Replacements in an antibody Fv modelled against dynein light chain roadblock

Target sequence: MAEVEETIKRIQSQKGVQGIIIVNAEGIPIKSTLDNSSTVQYAGNVHQLLMKARGMVRDIDPQNDLTFLRVRSKKNEIMIAPDKDYFLIVVQNPTE

Starting Fv sequence: VH: QITLKESGPTLVKPTQTLTLTCTFSGFGPLAFLEDFSWIRQPPGKALEWLASINIYYYKHYNPSLKSRLTVTKDTSKNQVVLTMTNMDPVDTATYYCARIIIDALDYWGQGTLVTVSS VL: DIQMTQSPSSLSTSVGDRVTITCRASQDIDDDLAWYQQKPGKAPKLLIYDADKLQSGVASRFSGSGSGTDFTFTISSLQPEDVATYFCQQLYGFPWTFGQGTKLEIK

Modelled complex:
């Protein structure tokens, strides 16, 4: 647990980071630096988006796998790093 | 305990491609959050940074070597892999992998000596 | 590229002495500097990060200071086990670069 907190501190210290959420494979948040309402909204919506994106990558090439997803909007950027059992969501200021 | 261990060939002929694997453990189920770097040290000389790869699989390479280097990460295998093409005797060095934290490399592997000769 | 220049290149001193090693960057690197200890045949070990922050598990006799271009690493009271080569590294800009090292020996 102390190791996880140090990793969260490292990511949070990066310039422009607004918030961090770690979500399990079922879409349930296990760590968050955002309020509960925002956490639930990001986790649920990103989980559904991630499943669609992974499916698309595998449908195009069954030997491929999604490693990273970036969603840029007017107000922020959502960085999504999937893994086998978890995924990371970082909400940050738009870059450039 | 956090550990990193480099593995691969110890002898490579000029022009061949070197592939080194860093196997990491001790980070638990959230190891995918970790950033890694490759560094080398020719015998008796200074350390030289080669490449890094982050959580988002963004890569940075030493510009002097960029055309020859590829770094990849596979967290399902707990591996970071460095590939270096067109090896030359001047590339003889001990190669290290390390974990990146804020403004430092805090865990290093033991290193593997790679000798490039005919 | 940001050049890191260490001085002295070697140093021989006595147990209990205060040791000072300096590192100069060719441009302002803020406090994005680390210090490492490397013993023969071993990997480097992180001692100091962010110029002045002591890594967990590192003895308190080690310290660092400085910002911008001029950085200092200090061992307050040299111990026999501190015989090693010491390197600075900047992590302000790519490529990340190391100083050439300072070899520390005991008289």
């Amino acid at each position: 647990m102390a190791e996880v907190e140090e990793t969260i501190k490292r990511i949070q210290s990066q310039k422009g980071v607004q918030g961090i959420i770690i979500v399990n494979a079922e879409g349930i948040p296990i760590k968050s630096t955002l309020d509960n309402s925002s956490t639930v909204q990001y986790a649920g919506n990103v989980h559904q988006l991630l499943m669609k994106a992974r499916g698309m990558v595998r449908d195009i090439d069954p030997q491929n796998d999604l490693t990273f997803l970036r969603v840029r909007s007017k107000k922020n950027e959502i960085m999504i790093a999937p893994d086998k059992d978890y995924f990371l969501i970082v909400v940050q200021n738009p870059t450039e | 305990q956090i550990t990193l261990k480099e593995s691969g060939p110890t002898l490579v002929k000029p022009t061949q491609t070197l592939t080194l694997t860093c196997t990491f453990s001790g980070f638990g189920p959230l190891a995918f959050l970790e950033d890694f770097s490759w560094i080398r040290q020719p015998p008796g000389k200074a350390l030289e940074w080669l490449a890094s790869i982050n959580i988002y699989y963004y890569k940075h390479y030493n510009p002097s070597l960029k055309s020859r280097l590829t770094v990849t990460k596979d967290t399902s295998k707990n591996q970071v892999v460095l590939t270096m093409t067109n090896m030359d005797p001047v590339d003889t060095a001990t190669y290290y992998c390390a974990r990146i934290i804020i403004d430092a490399l805090d865990y290093w592997g033991q290193g593997t000596l790679v000798t490039v000769s005919s | 590229d940001i050049q890191m220049t260490q001085s002295p290149s070697s140093l021989s001193t006595s147990v209990g002495d205060r040791v000072t090693i300096t590192c100069r960057a060719s441009q302002d690197i803020d406090d994005d500097l680390a210090w490492y200890q490397q013993k023969p045949g071993k990997a480097p070990k992180l001692l100091i990060y962010d110029a002045d922050k002591l890594q967990s598990g590192v003895a308190s006799r080690f310290s660092g200071s400085g910002s911008g271009t001029d950085f200092t690493f200090t061992i307050s009271s040299l111990q026999p086990e501190d015989v090693a080569t010491y390197f600075c590294q900047q992590l302000y800009g790519f490529p990340w670069t190391f100083g050439q090292g300072t070899k520390l020996e005991i008289k």

The site on the target, dynein light chain roadblock from Euteleostomi, had two parts. An N-terminal helix presented Val4 and Thr7 alongside the charged Glu3, Glu6 and Arg10. Beside it, strands and loops formed a largely hydrophobic surface that included Ile22, Phe68, Met79, Ala81, Tyr86 and Leu88, with Arg70 and Asp83 as polar partners. The starting Fv engaged this site mainly through its heavy-chain complementarity-determining regions (CDRs).

HC and LC denote the binder's heavy and light chains, numbered sequentially along each chain and not by an antibody scheme. All structures and outcomes were computed, and none was measured. Each design made one replacement in the incumbent, the best design up to that point, and was compared with it.

Design 1. HC p.Asp35Leu changed a CDR-H1 aspartate that formed a salt bridge with target Arg10. The predicted interaction lost strength against the incumbent, and the aspartate was retained. The variant could not be placed reliably on the target. Leucine is similar in size to aspartate but uncharged, so loss of the pairing with the arginine was the likely cause.

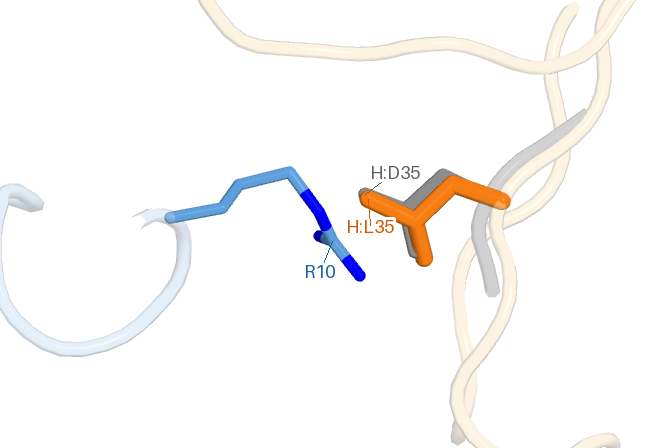
HC p.Asp35Leu laid onto the incumbent's pose, with the old side chain in gray, the new one in orange and target Arg10 in blue. Throughout, dashed lines are the polar contacts of just the one model drawn; the text counts only contacts that most of the models share.

Design 2. HC p.Pro29Leu changed a CDR-H1 proline that rested against target Tyr86. Predicted binding affinity turned out lower, and the replacement was dropped. No dependable bound structure emerged. A branched hydrophobic side chain may have fitted poorly beside the tyrosine ring.

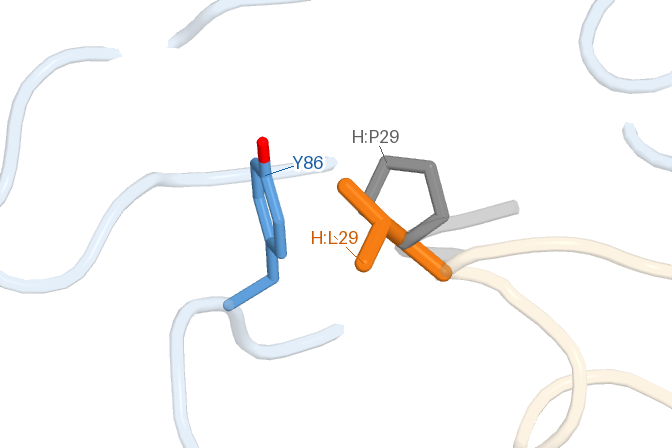
HC p.Pro29Leu beside target Tyr86.

Design 3. HC p.Phe32Pro changed a CDR-H1 phenylalanine that lay against target Asp83, Tyr86, Phe87 and Leu88. The variant's modelled grip on the target was looser than before, so the phenylalanine stayed. The binding geometry was uncertain. Proline cannot cover the surface that an aromatic ring does, and its restricted backbone may also have distorted the loop.

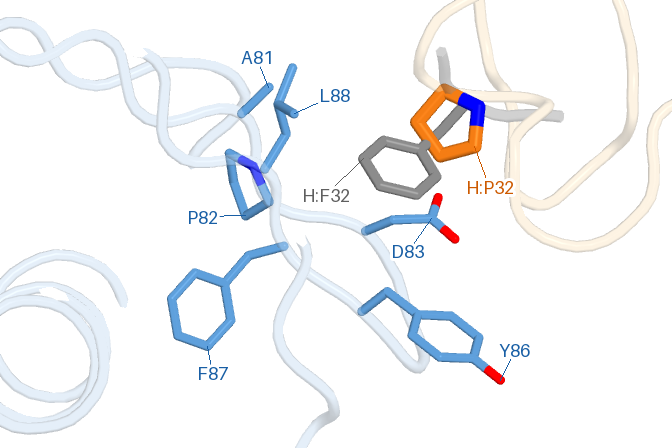
HC p.Phe32Pro laid onto the incumbent's pose, with target Asp83, Tyr86, Phe87 and Leu88.

Design 4. HC p.Tyr56Phe removed the hydroxyl from a CDR-H2 tyrosine that contacted target Phe68, Met79 and Ala81. The predicted effect was weaker binding, and the incumbent stood. The variant's contacts could not be assigned with confidence. The hydroxyl appeared to matter, but no hydrogen bond to the target had been seen for it, so the contacts did not explain the loss.

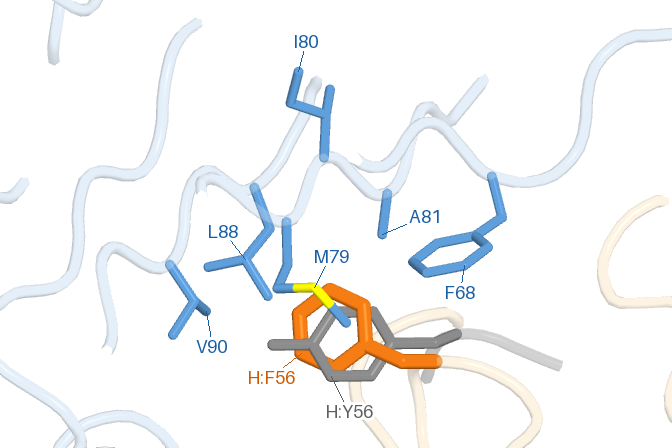
HC p.Tyr56Phe among target Phe68, Met79, Ala81 and their neighbours.

Design 5. HC p.Tyr58Ala shortened a CDR-H2 residue that lay against target Phe68 and Met79 and hydrogen-bonded to target Arg70. The computed interaction lost strength relative to the incumbent, which remained in place. The model gave no trustworthy arrangement of the complex. A methyl group presumably could supply neither the ring's hydrophobic contact nor the bond to the arginine.

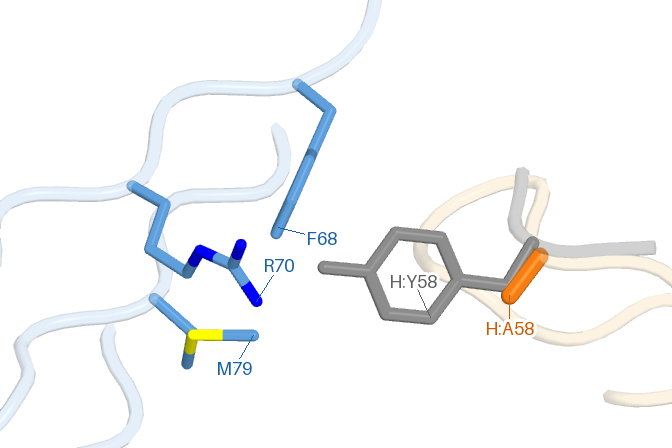
HC p.Tyr58Ala with target Phe68, Arg70 and Met79.

Design 6. HC p.Phe27Trp enlarged a CDR-H1 residue that only grazed target Glu3. Computed affinity turned out lower, and the replacement was not kept. The variant's position on the target was unresolved, and the marginal original contact explained little. A phenylalanine here often supports CDR-H1 from within the antibody, and the larger indole may have disturbed that support.

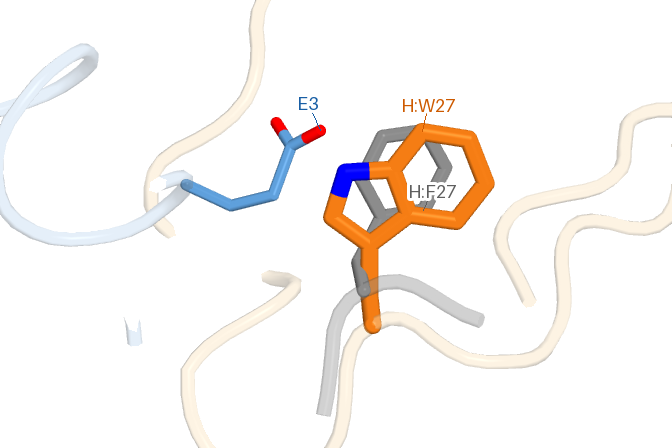
HC p.Phe27Trp near target Glu3.

Design 7. HC p.Leu33Met changed a CDR-H1 leucine that touched target Thr7 and Leu88 and made a backbone hydrogen bond to target Arg10. The variant's predicted grip was tighter than before, and it became the incumbent. HC Met33 preserved those interactions and also reached target Ile22. Its longer, flexible, unbranched side chain probably filled the hydrophobic space between helix and strands more completely.

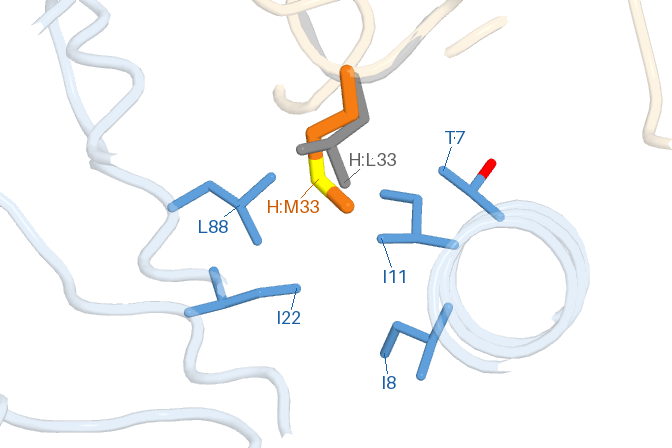
HC p.Leu33Met among target Thr7, Ile8, Ile11, Ile22 and Leu88.

Design 8. HC p.Ile102Gly removed a CDR-H3 side chain that, in the new incumbent, contacted target Arg10 and Ser13. Binding was predicted to become neither appreciably stronger nor weaker, and the isoleucine was kept. Glycine made only a glancing contact with target Arg10. The isoleucine's packing against these polar helix residues therefore seemed to contribute little overall.

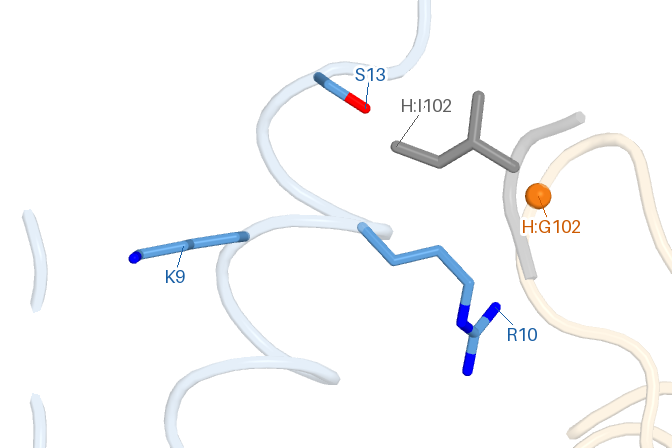
HC p.Ile102Gly with target Lys9, Arg10 and Ser13.

Design 9. HC p.Tyr58Asn put a small amide in place of the tyrosine that engaged target Phe68, Met79 and Arg70. The modelled interaction lost a great deal of strength against the incumbent, and the replacement was discarded. No reliable binding mode was obtained. Asparagine was probably too short to reach the arginine and too polar to suit the hydrophobic residues beside it.

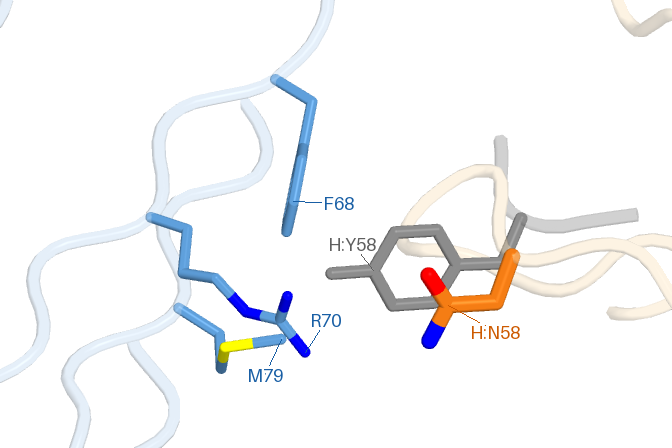
HC p.Tyr58Asn facing target Phe68, Arg70 and Met79.

Design 10. HC p.Pro29Glu introduced an acidic residue where proline leaned on target Tyr86. Predicted affinity turned out essentially unchanged, so the incumbent kept its proline. The glutamate both contacted target Tyr86 and hydrogen-bonded to it, while HC Ile2 gained a contact with target Glu3. These additions may have been offset by greater loop flexibility or the cost of partly desolvating a charge.

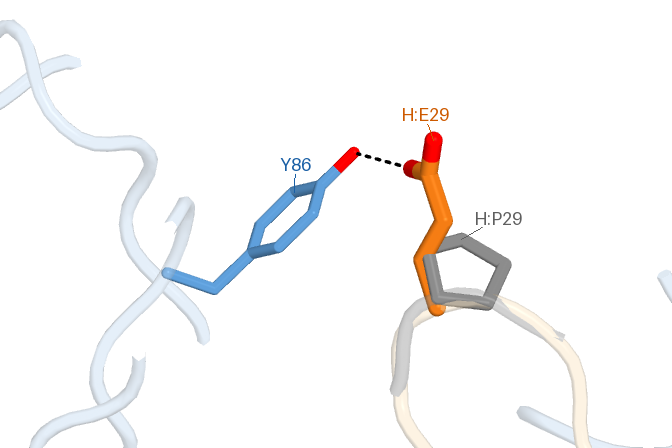
HC p.Pro29Glu next to target Tyr86.

Design 11. HC p.Tyr58Arg placed a long, basic side chain where tyrosine met target Phe68 and Met79 and bonded to target Arg70. The variant's computed grip was looser than before, and the tyrosine remained. Its placement was too uncertain to define new contacts. Loss of the aromatic ring and repulsion from target Arg70 were both plausible causes.

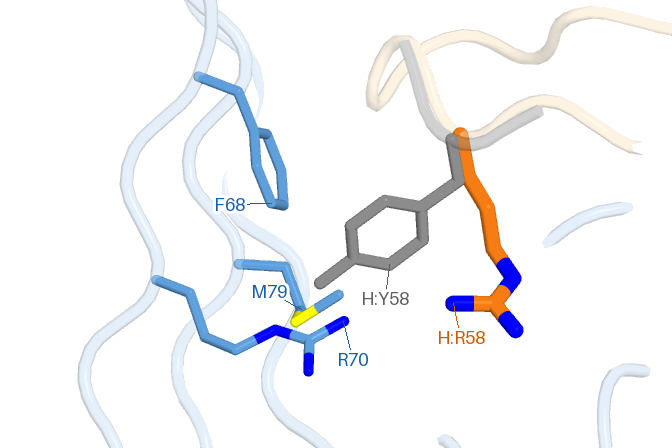
HC p.Tyr58Arg with target Phe68, Arg70 and Met79.

Design 12. HC p.Met33His changed the methionine that sat against target Thr7, Ile22 and Leu88, with a backbone hydrogen bond to target Arg10. The expected effect was much weaker binding, and methionine was retained. The complex could not be modelled with confidence. A rigid, polar imidazole probably suited this hydrophobic space far less well than either leucine or methionine.

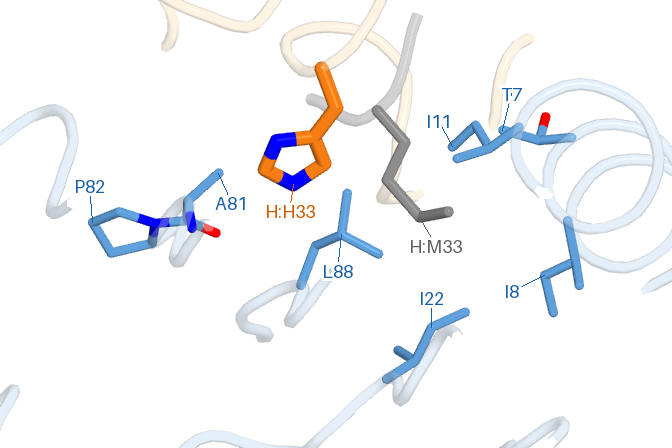
HC p.Met33His among target Thr7, Ile11, Ile22, Leu88 and nearby residues.

Design 13. HC p.Tyr56Val substituted a small branched residue for the ring lying on target Phe68, Met79 and Ala81. The predicted interaction lost substantial strength, leaving the incumbent unchanged. No credible bound arrangement was found. The loss was larger than that seen with phenylalanine in an earlier background, suggesting that this surface needed the reach and area of an aromatic ring.

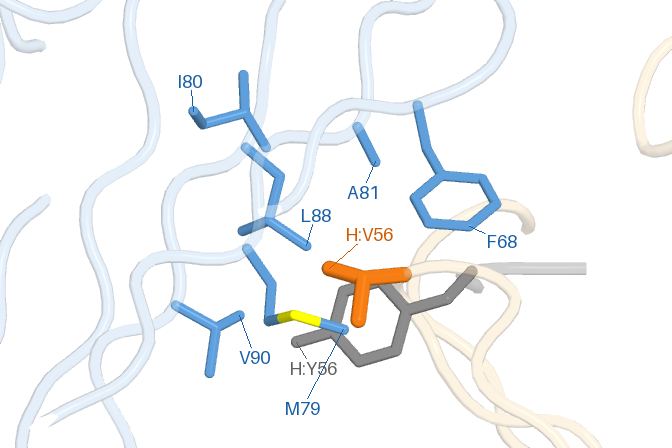
HC p.Tyr56Val with target Phe68, Met79, Ala81 and surrounding residues.

Design 14. HC p.Ile55Val trimmed one carbon from a CDR-H2 residue that contacted target Ala81 and Leu88 in the incumbent. Predicted affinity turned out much higher, and this design, which also carried HC Met33, became the incumbent. Valine kept only the contact with target Leu88, while HC Glu34 gained packing against target Thr7 and HC Asp35 against target Arg10. The smaller side chain may have allowed CDR-H1 to settle closer to the helix.

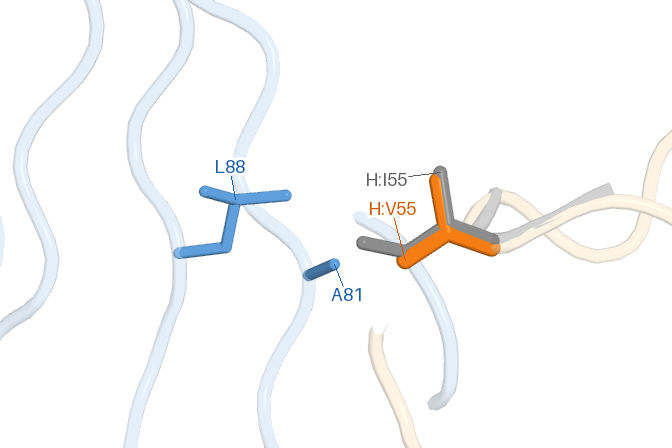
HC p.Ile55Val beside target Ala81 and Leu88.

Design 15. HC p.Ile101Asn changed a CDR-H3 isoleucine that rested against target Glu6 and Arg10. The variant's modelled grip was tighter than before, and it was carried forward as the incumbent. Asparagine gave up the arginine contact but stayed against target Glu6 and formed a hydrogen bond with it. An amide donor probably matched this charged face of the helix better than a hydrocarbon did.

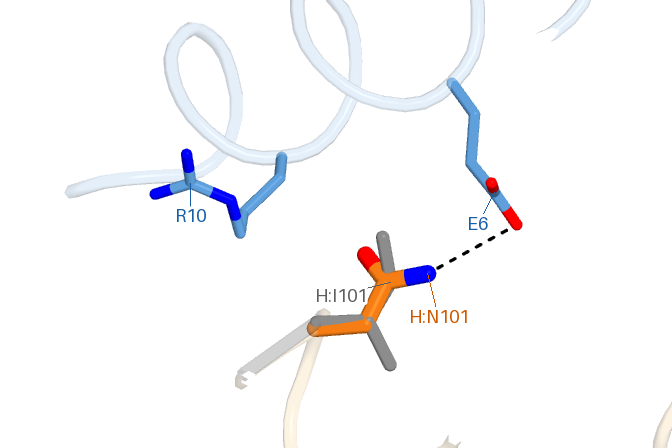
HC p.Ile101Asn with target Glu6 and Arg10.

Design 16. HC p.Tyr58Arg was made again, now alongside HC Val55 and HC Asn101, at a tyrosine that still engaged target Phe68, Met79 and Arg70. The predicted effect was weaker binding, and the replacement was not adopted. The new arginine formed no persistent contact with the target. The other replacements evidently did not make the tyrosine's packing and hydrogen bond dispensable.

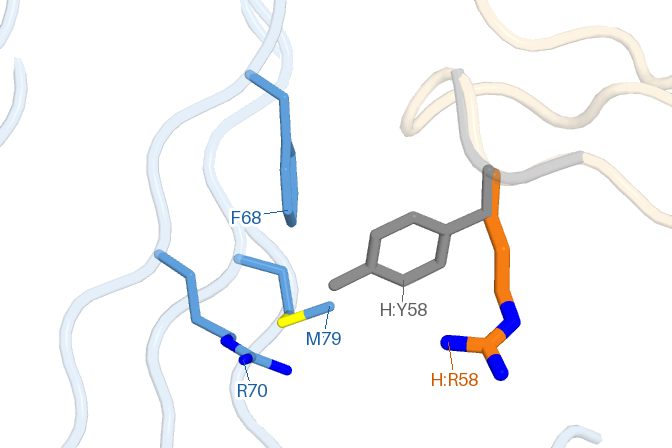
HC p.Tyr58Arg in design 16, with target Phe68, Arg70 and Met79.

Design 17. HC p.Gly28Ala added a methyl group at a CDR-H1 position that had no lasting contact with the target. The computed interaction lost much strength against the incumbent, and glycine was kept. Alanine made no stable contact either, so the contacts offered no explanation. Glycine may have permitted a backbone conformation that positioned the neighbouring loop residues.

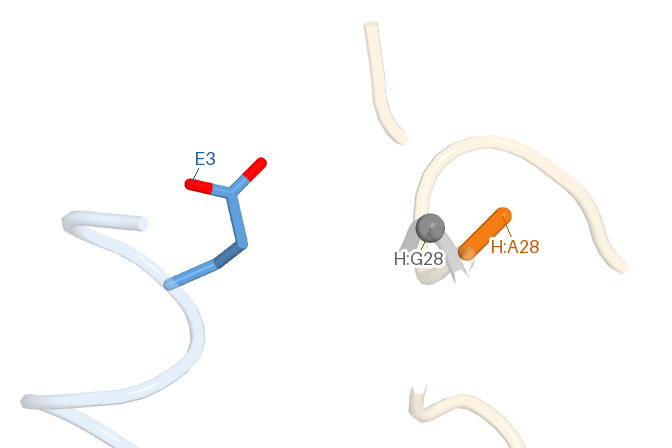
HC p.Gly28Ala with target Glu3.

The best design overall was design 15, which combined HC p.Leu33Met, p.Ile55Val and p.Ile101Asn with an unchanged LC. It was predicted to bind far better than the starting Fv, and its interface was modelled with confidence.

Final Fv sequence: VH: QITLKESGPTLVKPTQTLTLTCTFSGFGPLAFMEDFSWIRQPPGKALEWLASINVYYYKHYNPSLKSRLTVTKDTSKNQVVLTMTNMDPVDTATYYCARINIDALDYWGQGTLVTVSS VL: DIQMTQSPSSLSTSVGDRVTITCRASQDIDDDLAWYQQKPGKAPKLLIYDADKLQSGVASRFSGSGSGTDFTFTISSLQPEDVATYFCQQLYGFPWTFGQGTKLEIK

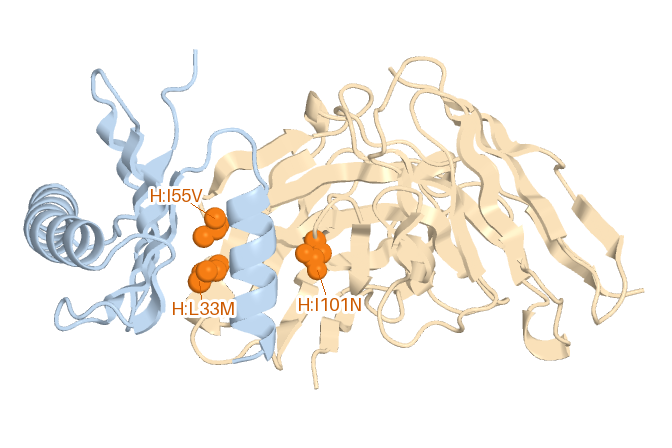
The final complex, with the target in pale blue, the binder in pale orange and the side chains that differ from the start as orange spheres.

On the target's hydrophobic surface, the predictions favored aromatic rings and closely fitted nonpolar side chains. HC Phe32 covered the region around target Tyr86 and Leu88, while HC Tyr56 and HC Tyr58 covered target Phe68 and Met79, with HC Tyr58 also bonding to target Arg70. Tyrosine outperformed every alternative tried at both positions. Methionine was preferred at HC position 33, where it reached target Ile22, and valine was preferred to the larger isoleucine at HC position 55.

Along the helix, the predictions favored polar complements: an acid at HC position 35 for target Arg10 and a hydrogen-bonding amide at HC position 101 for target Glu6. The final model also placed HC Leu30 against target Val4, Ile22 and Tyr86, and paired HC Glu34 with target Thr7 and HC Arg99 with target Glu6, although these binder positions were not varied. HC position 102 tolerated glycine, and HC position 29 accepted glutamate but not leucine. The changes to avoid, according to the predictions, were loss of the aromatic rings at HC positions 32, 56 and 58, loss of the charge at HC position 35, histidine at HC position 33, and added bulk at HC Phe27 or HC Gly28, even though those residues made little or no contact with the target.